The target is a flavodoxin-like fold domain-containing protein from an unclassified Arcobacter.

Target sequence: MSKNILVIQAHDDMKTSRVNKRFSKEIENLDNVEIRDIKALYPDYKIDVQAEQEAIKKADKIVFQFPMFWFNAPSILKEWMDKVYTLGFAFDVTKDGYQKRELDGKEFMLTVSMGGHEAAYSGDYKSVDECLTPYIYTSKFCGMKVLEPFYTYRAMQNLSDEKLEEIAAEFKKAILR

Starting minibinder: GFHFIKGLTERQAQHLAADVAARLLYLQEEYKKQGGKNEKIKAEIEELEEMFEALRERAKEFE

The two are predicted to dock like this:
Amino acid sequence: MSKNILVIQAHDDMKTSRVNKRFSKEIENLDNVEIRDIKALYPDYKIDVQAEQEAIKKADKIVFQFPMFWFNAPSILKEWMDKVYTLGFAFDVTKDGYQKRELDGKEFMLTVSMGGHEAAYSGDYKSVDECLTPYIYTSKFCGMKVLEPFYTYRAMQNLSDEKLEEIAAEFKKAILR
Amino acid sequence: GFHFIKGLTERQAQHLAADVAARLLYLQEEYKKQGGKNEKIKAEIEELEEMFEALRERAKEFE
Repeated sequence: MSKNILVIQAHDDMKTSRVNKRFSKEIENLDNVEIRDIKALYPDYKIDVQAEQEAIKKADKIVFQFPMFWFNAPSILKEWMDKVYTLGFAFDVTKDGYQKRELDGKEFMLTVSMGGHEAAYSGDYKSVDECLTPYIYTSKFCGMKVLEPFYTYRAMQNLSDEKLEEIAAEFKKAILR
Repeated sequence: GFHFIKGLTERQAQHLAADVAARLLYLQEEYKKQGGKNEKIKAEIEELEEMFEALRERAKEFE
């Protein structure tokens, strides 16, 4: 049974990123996937909150797709969350406790690309999960089920066409889970 | 009570509402765990409920 999947893409240069361009092509024609390239939609950072909230309402699963910038997401994704995840839509509380709103019960998944090697996020360094705790915690706070993320390291390196095809297939499997 | 809320921007009201919601959820659970008898926790819950309702009304002004 197909879930309706909303992919929020926050990437400044989707056209020149070989990996992210290939990922978009892998999923763009799927009937159950809606891709919203929020940097392209909102180059002036003026978010159409109603349009974004309508897209969320239709989705069973929300995927954030972005490159890691300074151990965080690109700024447009933060602006999108600040404007779209409003009281009464994304969260609410009464004297009876937490109130289910439009994000409750939806699945959430991070798909994040890093230019650096996996070793930059291990050992004495914070993991990717640790760096991205605000997105994981916010999703849980709003009642979402956080799924296993899909992380792509060394995203700037030249991969063979065969390796790129393999990674794109795994990306597609991950967002369709 | 919460006169300062009338001067908040939409962003400020939304962010403070999220902070207050998180604190309320914590205190509601803590009050329950202590058997519903801790008057200090009860008083803080009541104050925060009043603040949250004021924030809800402020947020409606931006709709």

All structures and outcomes here are predicted by computer, and none is measured in an experiment.

## Design 1

Problem: Four binder residues change: alanine 18 to valine, alanine 21 to valine, glutamate 49 to phenylalanine and phenylalanine 52 to leucine. Both alanines touch target Phe91, Ala21 also meets Val93, Glu49 lies against Lys95, and Phe52 contacts Leu87 and Val93. How does the combination fare?

Solution: It outperforms the start in silico and becomes the working design. Val18 adds target Phe141, Val21 keeps the same partners, Phe49 spans Val93, Thr94 and Lys95, and Leu52 retains only Leu87. Binder His15 loses its hydrogen bond to target Asp82. Fuller hydrophobic coverage probably helps, though this comparison cannot apportion credit.

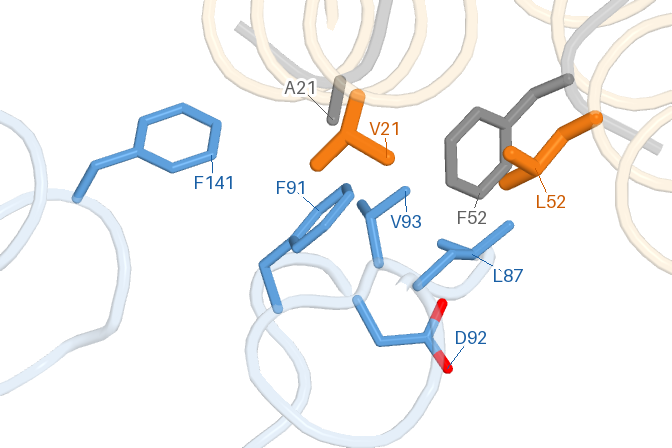
Alanine 21 to valine and phenylalanine 52 to leucine near target Leu87, Phe91 and Val93, with old side chains gray, new ones orange and target residues blue. Dashes in these pictures mark polar contacts in a single prediction; a bond that most other predictions lack is treated as absent in the text.

## Design 2

Problem: Binder Glu10 grazes target Lys83, and Asp19 has no lasting contact. What follows from glutamate 10 to phenylalanine together with aspartate 19 to lysine?

Solution: A large predicted gain makes this the working design. Phe10 rests against target Lys83 and Thr86, while Lys19 stays uninvolved. The ring plausibly covers their nonpolar portions, but the altered charge could also contribute.

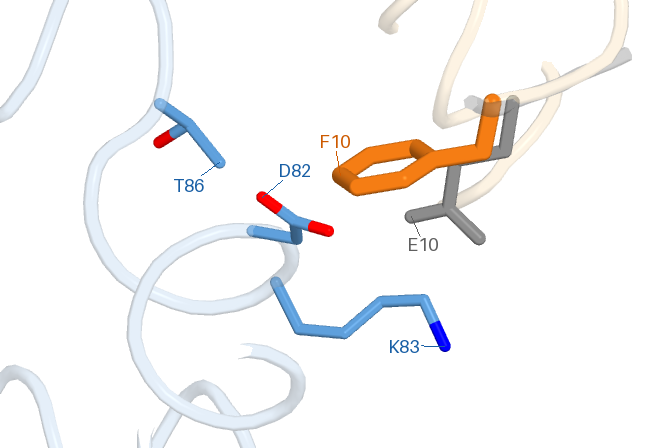
Glutamate 10 to phenylalanine beside target Asp82, Lys83 and Thr86.

## Design 3

Problem: Binder Ala17 sits against target Leu87 and Phe91. What does alanine 17 to phenylalanine do?

Solution: The design badly underperforms in silico and is dropped. It has no reliable docked structure, so the cause is uncertain, but the ring may be too large for this space.

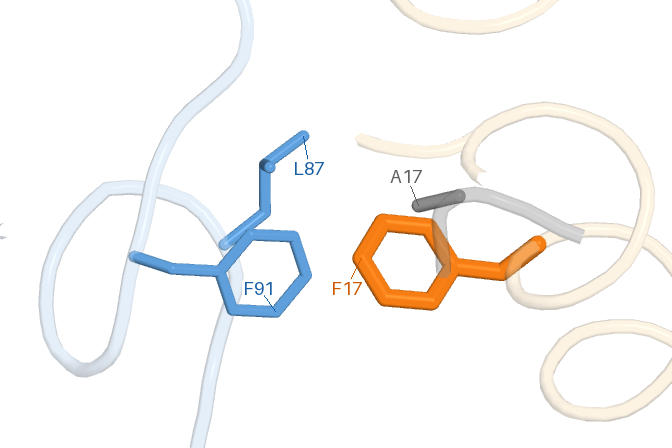
Alanine 17 to phenylalanine near target Leu87 and Phe91.

## Design 4

Problem: Binder Phe49 lies along target Val93, Thr94 and Lys95. How does phenylalanine 49 to tyrosine compare?

Solution: It brings a predicted loss, so Phe49 stays. Tyrosine keeps target Thr94 and Lys95 but leaves Val93, perhaps because accommodating its polar hydroxyl shifts the ring.

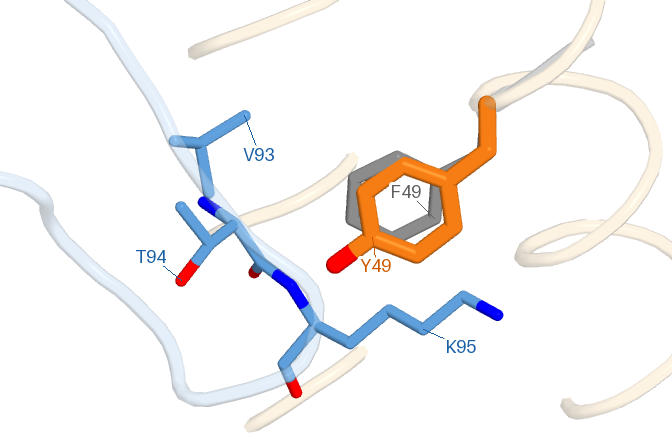
Phenylalanine 49 to tyrosine beside target Val93, Thr94 and Lys95.

## Design 5

Problem: Binder Val21 contacts target Phe91 and Val93. What happens with valine 21 to alanine, the starting residue?

Solution: The predicted loss is large, and valine is retained. Alanine reaches target Phe91 but not Val93. This isolated reversal suggests that valine's branches fill an important hydrophobic space.

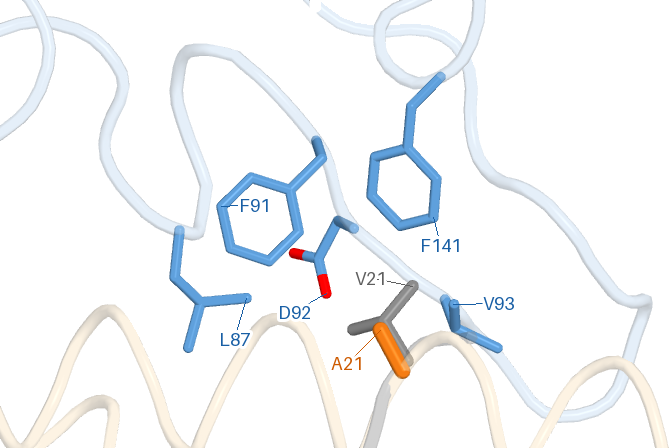
Valine 21 to alanine near target Phe91, Val93 and Phe141.

## Design 6

Problem: Binder Arg11 forms salt bridges with target Glu79 and Asp82, close to the positive Lys83. What is the effect of arginine 11 to tyrosine?

Solution: The prediction is about level, and Arg11 remains. Tyrosine hydrogen-bonds to target Glu79 and leans on Glu79, Asp82 and Lys83. These contacts, with less charge repulsion, may offset the missing salt bridges.

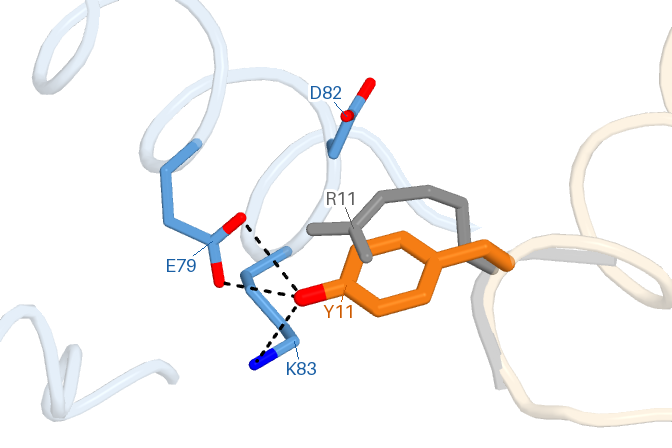
Arginine 11 to tyrosine beside target Glu79, Asp82 and Lys83.

## Design 7

Problem: Binder Gln14 touches target Thr86 and hydrogen-bonds to the Leu87 backbone. Where does glutamine 14 to leucine lead?

Solution: The two designs roughly tie in silico, so the working design stands. Leucine meets target Asp82 and Phe91, while binder Phe10 trades target Thr86 for Asp82. New packing seems to balance the lost hydrogen bond.

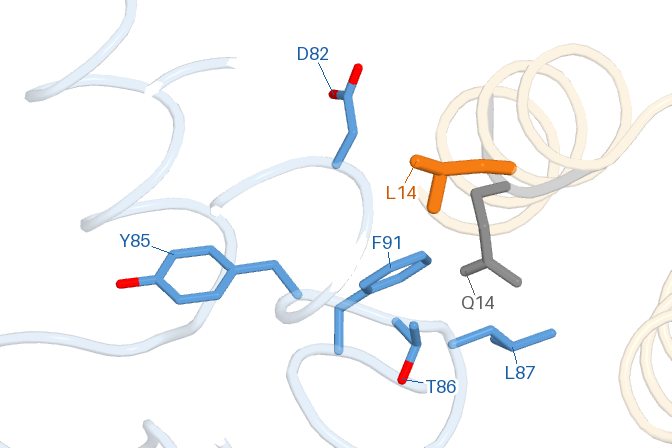
Glutamine 14 to leucine near target Asp82, Thr86, Leu87 and Phe91.

## Design 8

Problem: The binder replacements are valine 18 to serine, glutamine 28 to serine, leucine 52 to serine and arginine 56 to tyrosine. Val18 touches target Phe91 and Phe141, Gln28 hydrogen-bonds to the Thr94 backbone, and Leu52 meets Leu87. Arg56 pairs with target Asp92 and hydrogen-bonds to the Val93 backbone. What results?

Solution: A steep predicted loss rules the set out, and the binder cannot be placed with confidence. Serine offers little hydrophobic surface and tyrosine cannot supply arginine's salt bridge, so several replacements may share responsibility.

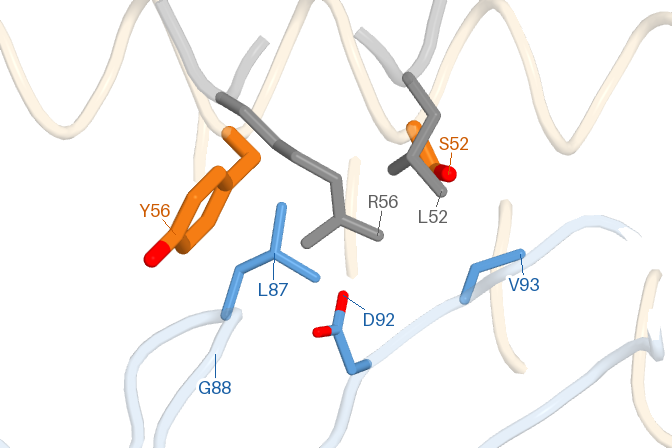
Arginine 56 to tyrosine and leucine 52 to serine near target Leu87, Asp92 and Val93.

## Design 9

Problem: This design combines phenylalanine 10 to serine, alanine 17 to glutamate, valine 18 to isoleucine and phenylalanine 49 to arginine. On the target, the old residues respectively touch Lys83 and Thr86; Leu87 and Phe91; Phe91 and Phe141; and Val93 through Lys95. How does it do?

Solution: It underperforms by a wide margin in silico and is discarded, with no dependable binding arrangement. Removing both rings and placing charges beside hydrophobic residues are plausible causes, but none is isolated.

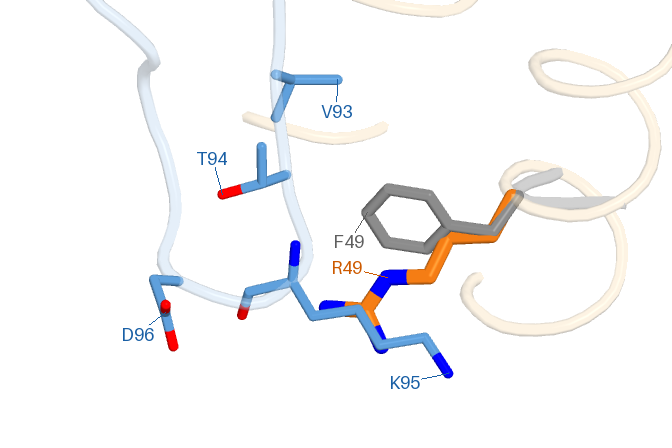
Phenylalanine 49 to arginine, laid onto the earlier design's pose, near target Val93, Thr94 and Lys95.

## Design 10

Problem: Binder Gln14 still contacts target Thr86 and the Leu87 backbone. What comes of glutamine 14 to asparagine?

Solution: This design outperforms the working design in silico and takes its place. Asn14 hydrogen-bonds to the backbones of target Tyr85 and Leu87 and touches Phe91. The shorter amide apparently fits this loop well, combining packing like leucine's with hydrogen bonds that leucine cannot make.

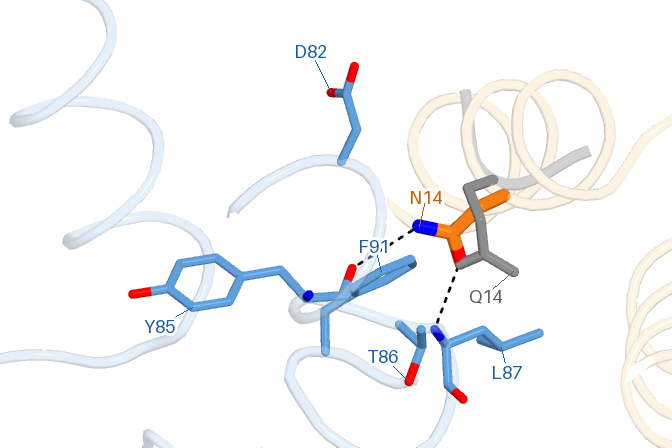
Glutamine 14 to asparagine beside target Tyr85, Leu87 and Phe91.

## Design 11

Problem: Binder His3, in the first helix, makes no persistent target contact. Does histidine 3 to glutamate matter?

Solution: The prediction hardly moves, and histidine stays. Glutamate also makes no stable contact, which probably explains the indifference.

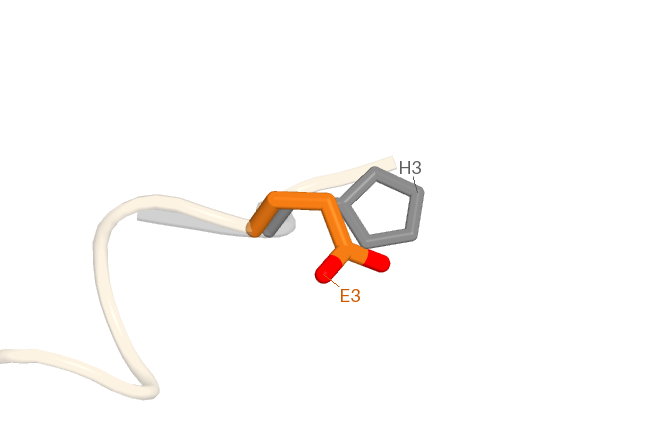
Histidine 3 to glutamate, with no target residue close enough to draw.

## Design 12

Problem: Binder Arg11 pairs with target Glu79 and Asp82, Leu24 touches Val93, Leu55 brushes Leu87, and Arg56 engages Asp92 and the Val93 backbone. What follows from arginine 11 to lysine, leucine 24 to alanine, leucine 55 to phenylalanine and arginine 56 to lysine?

Solution: The result is a large predicted loss, and all are rejected. Both lysines preserve the salt bridges, and Phe55 only skims target Leu87. However, Ala24 scarcely reaches target Val93, and Lys56 loses the backbone hydrogen bond while gaining contact with Leu87. A looser grip around Val93 is a likely explanation, though no single replacement can be blamed.

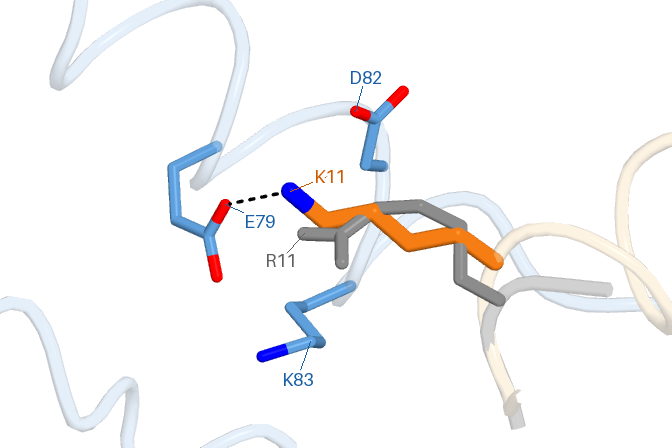
Arginine 11 to lysine beside target Glu79, Asp82 and Lys83.

## Design 13

Problem: Consider phenylalanine 10 to leucine, valine 18 to glutamate, alanine 22 to aspartate and arginine 56 to lysine. Binder Phe10 covers target Lys83 and Thr86, Val18 meets Phe91 and Phe141, Ala22 touches Phe141, and Arg56 holds Asp92 and the Val93 backbone. What is the outcome?

Solution: The design heavily underperforms in silico and is set aside, its position on the target unresolved. Burying acidic groups against the target's phenylalanines would probably be costly, although the other replacements may contribute.

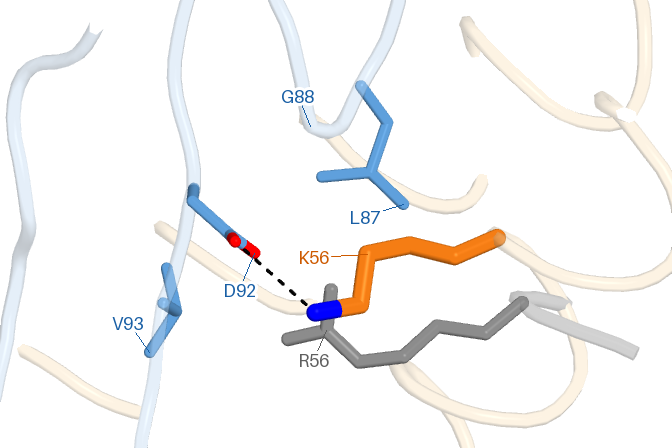
Arginine 56 to lysine near target Leu87, Asp92 and Val93.

## Design 14

Problem: Binder Ala59, in the third helix, has no consistent target partner. What does alanine 59 to isoleucine change?

Solution: There is essentially no predicted difference, so alanine remains. Ile59 and binder Arg56 now both touch target Leu87. This extra contact may be too peripheral to matter.

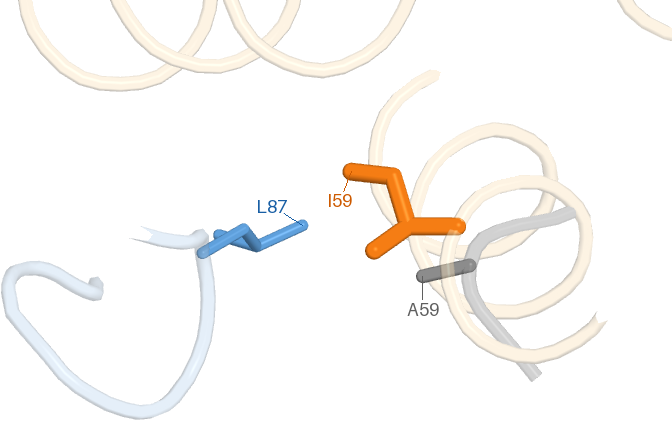
Alanine 59 to isoleucine beside target Leu87.

## Design 15

Problem: Binder Gln12, in the second helix, has no regular contact with the target. How does glutamine 12 to glutamate fare?

Solution: It is about even with the working design in silico and is not adopted. Glutamate likewise finds no partner, so its charge seems unimportant here.

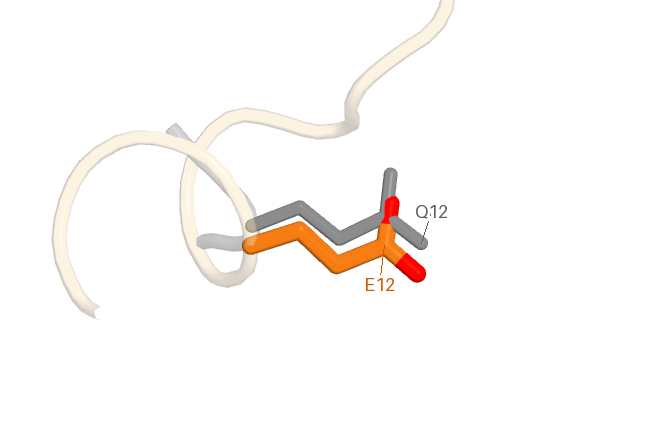
Glutamine 12 to glutamate, with no target residue near enough to show.

## Design 16

Problem: Binder Gln28 hydrogen-bonds to the backbone of target Thr94. What happens with glutamine 28 to lysine?

Solution: A predicted loss leaves Gln28 in place. Lysine keeps that bond and adds contact with target Val93, but binder Leu25 loses target Tyr98. That shift, or positive charge near target Lys95, might be responsible, though the contacts do not settle it.

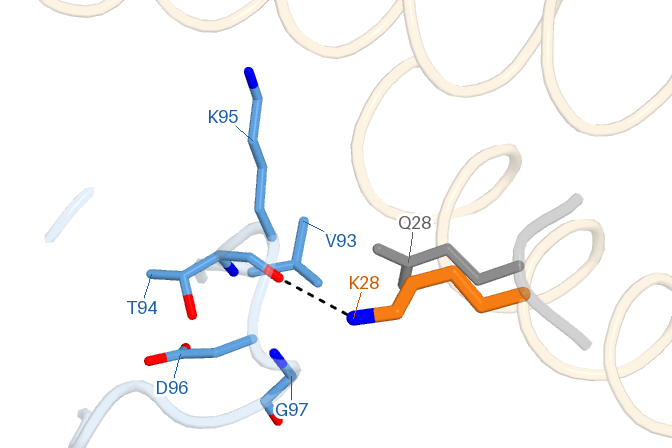
Glutamine 28 to lysine near target Val93, Thr94 and Lys95.

## What the predictions favor

Design 10, which carries forward the replacements of designs 1 and 2, is the best overall. It far outperforms the start in silico, with a confidently modelled interface.

Final sequence: GFHFIKGLTFRQANHLAVKVVARLLYLQEEYKKQGGKNEKIKAEIEELFEMLEALRERAKEFE

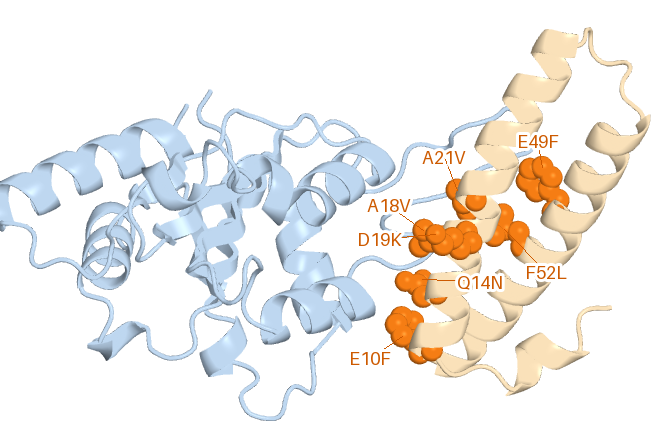
The whole final complex, with the target pale blue, the binder pale orange and side chains that differ from the start as orange spheres.

The predictions favor a close hydrophobic fit over target Leu87, Phe91, Val93 and Phe141. On the binder's second helix, this means a small Ala17 and a branched Val21, supported by Val18, Ala22, Leu24 and Leu25. The third helix adds Leu52 and Phe49, where phenylalanine is preferred to tyrosine. Binder Phe10 covers target Lys83 and Thr86, though its benefit is not separated from that of Lys19.

Around this patch, the predictions favor polar groups that reach the target's loop backbone: Asn14 to Tyr85 and Leu87, Gln28 to Thr94, and Arg56 to Val93, alongside its salt bridge with Asp92. Binder position 11 accepts arginine or tyrosine, and the replacements tried at 3, 12 and 59 make little difference.

They disfavor a bulky ring at binder position 17, alanine at 21 and lysine at 28. Combined replacements also warn, less specifically, against putting charges on the hydrophobic patch or weakening the contacts around target Val93.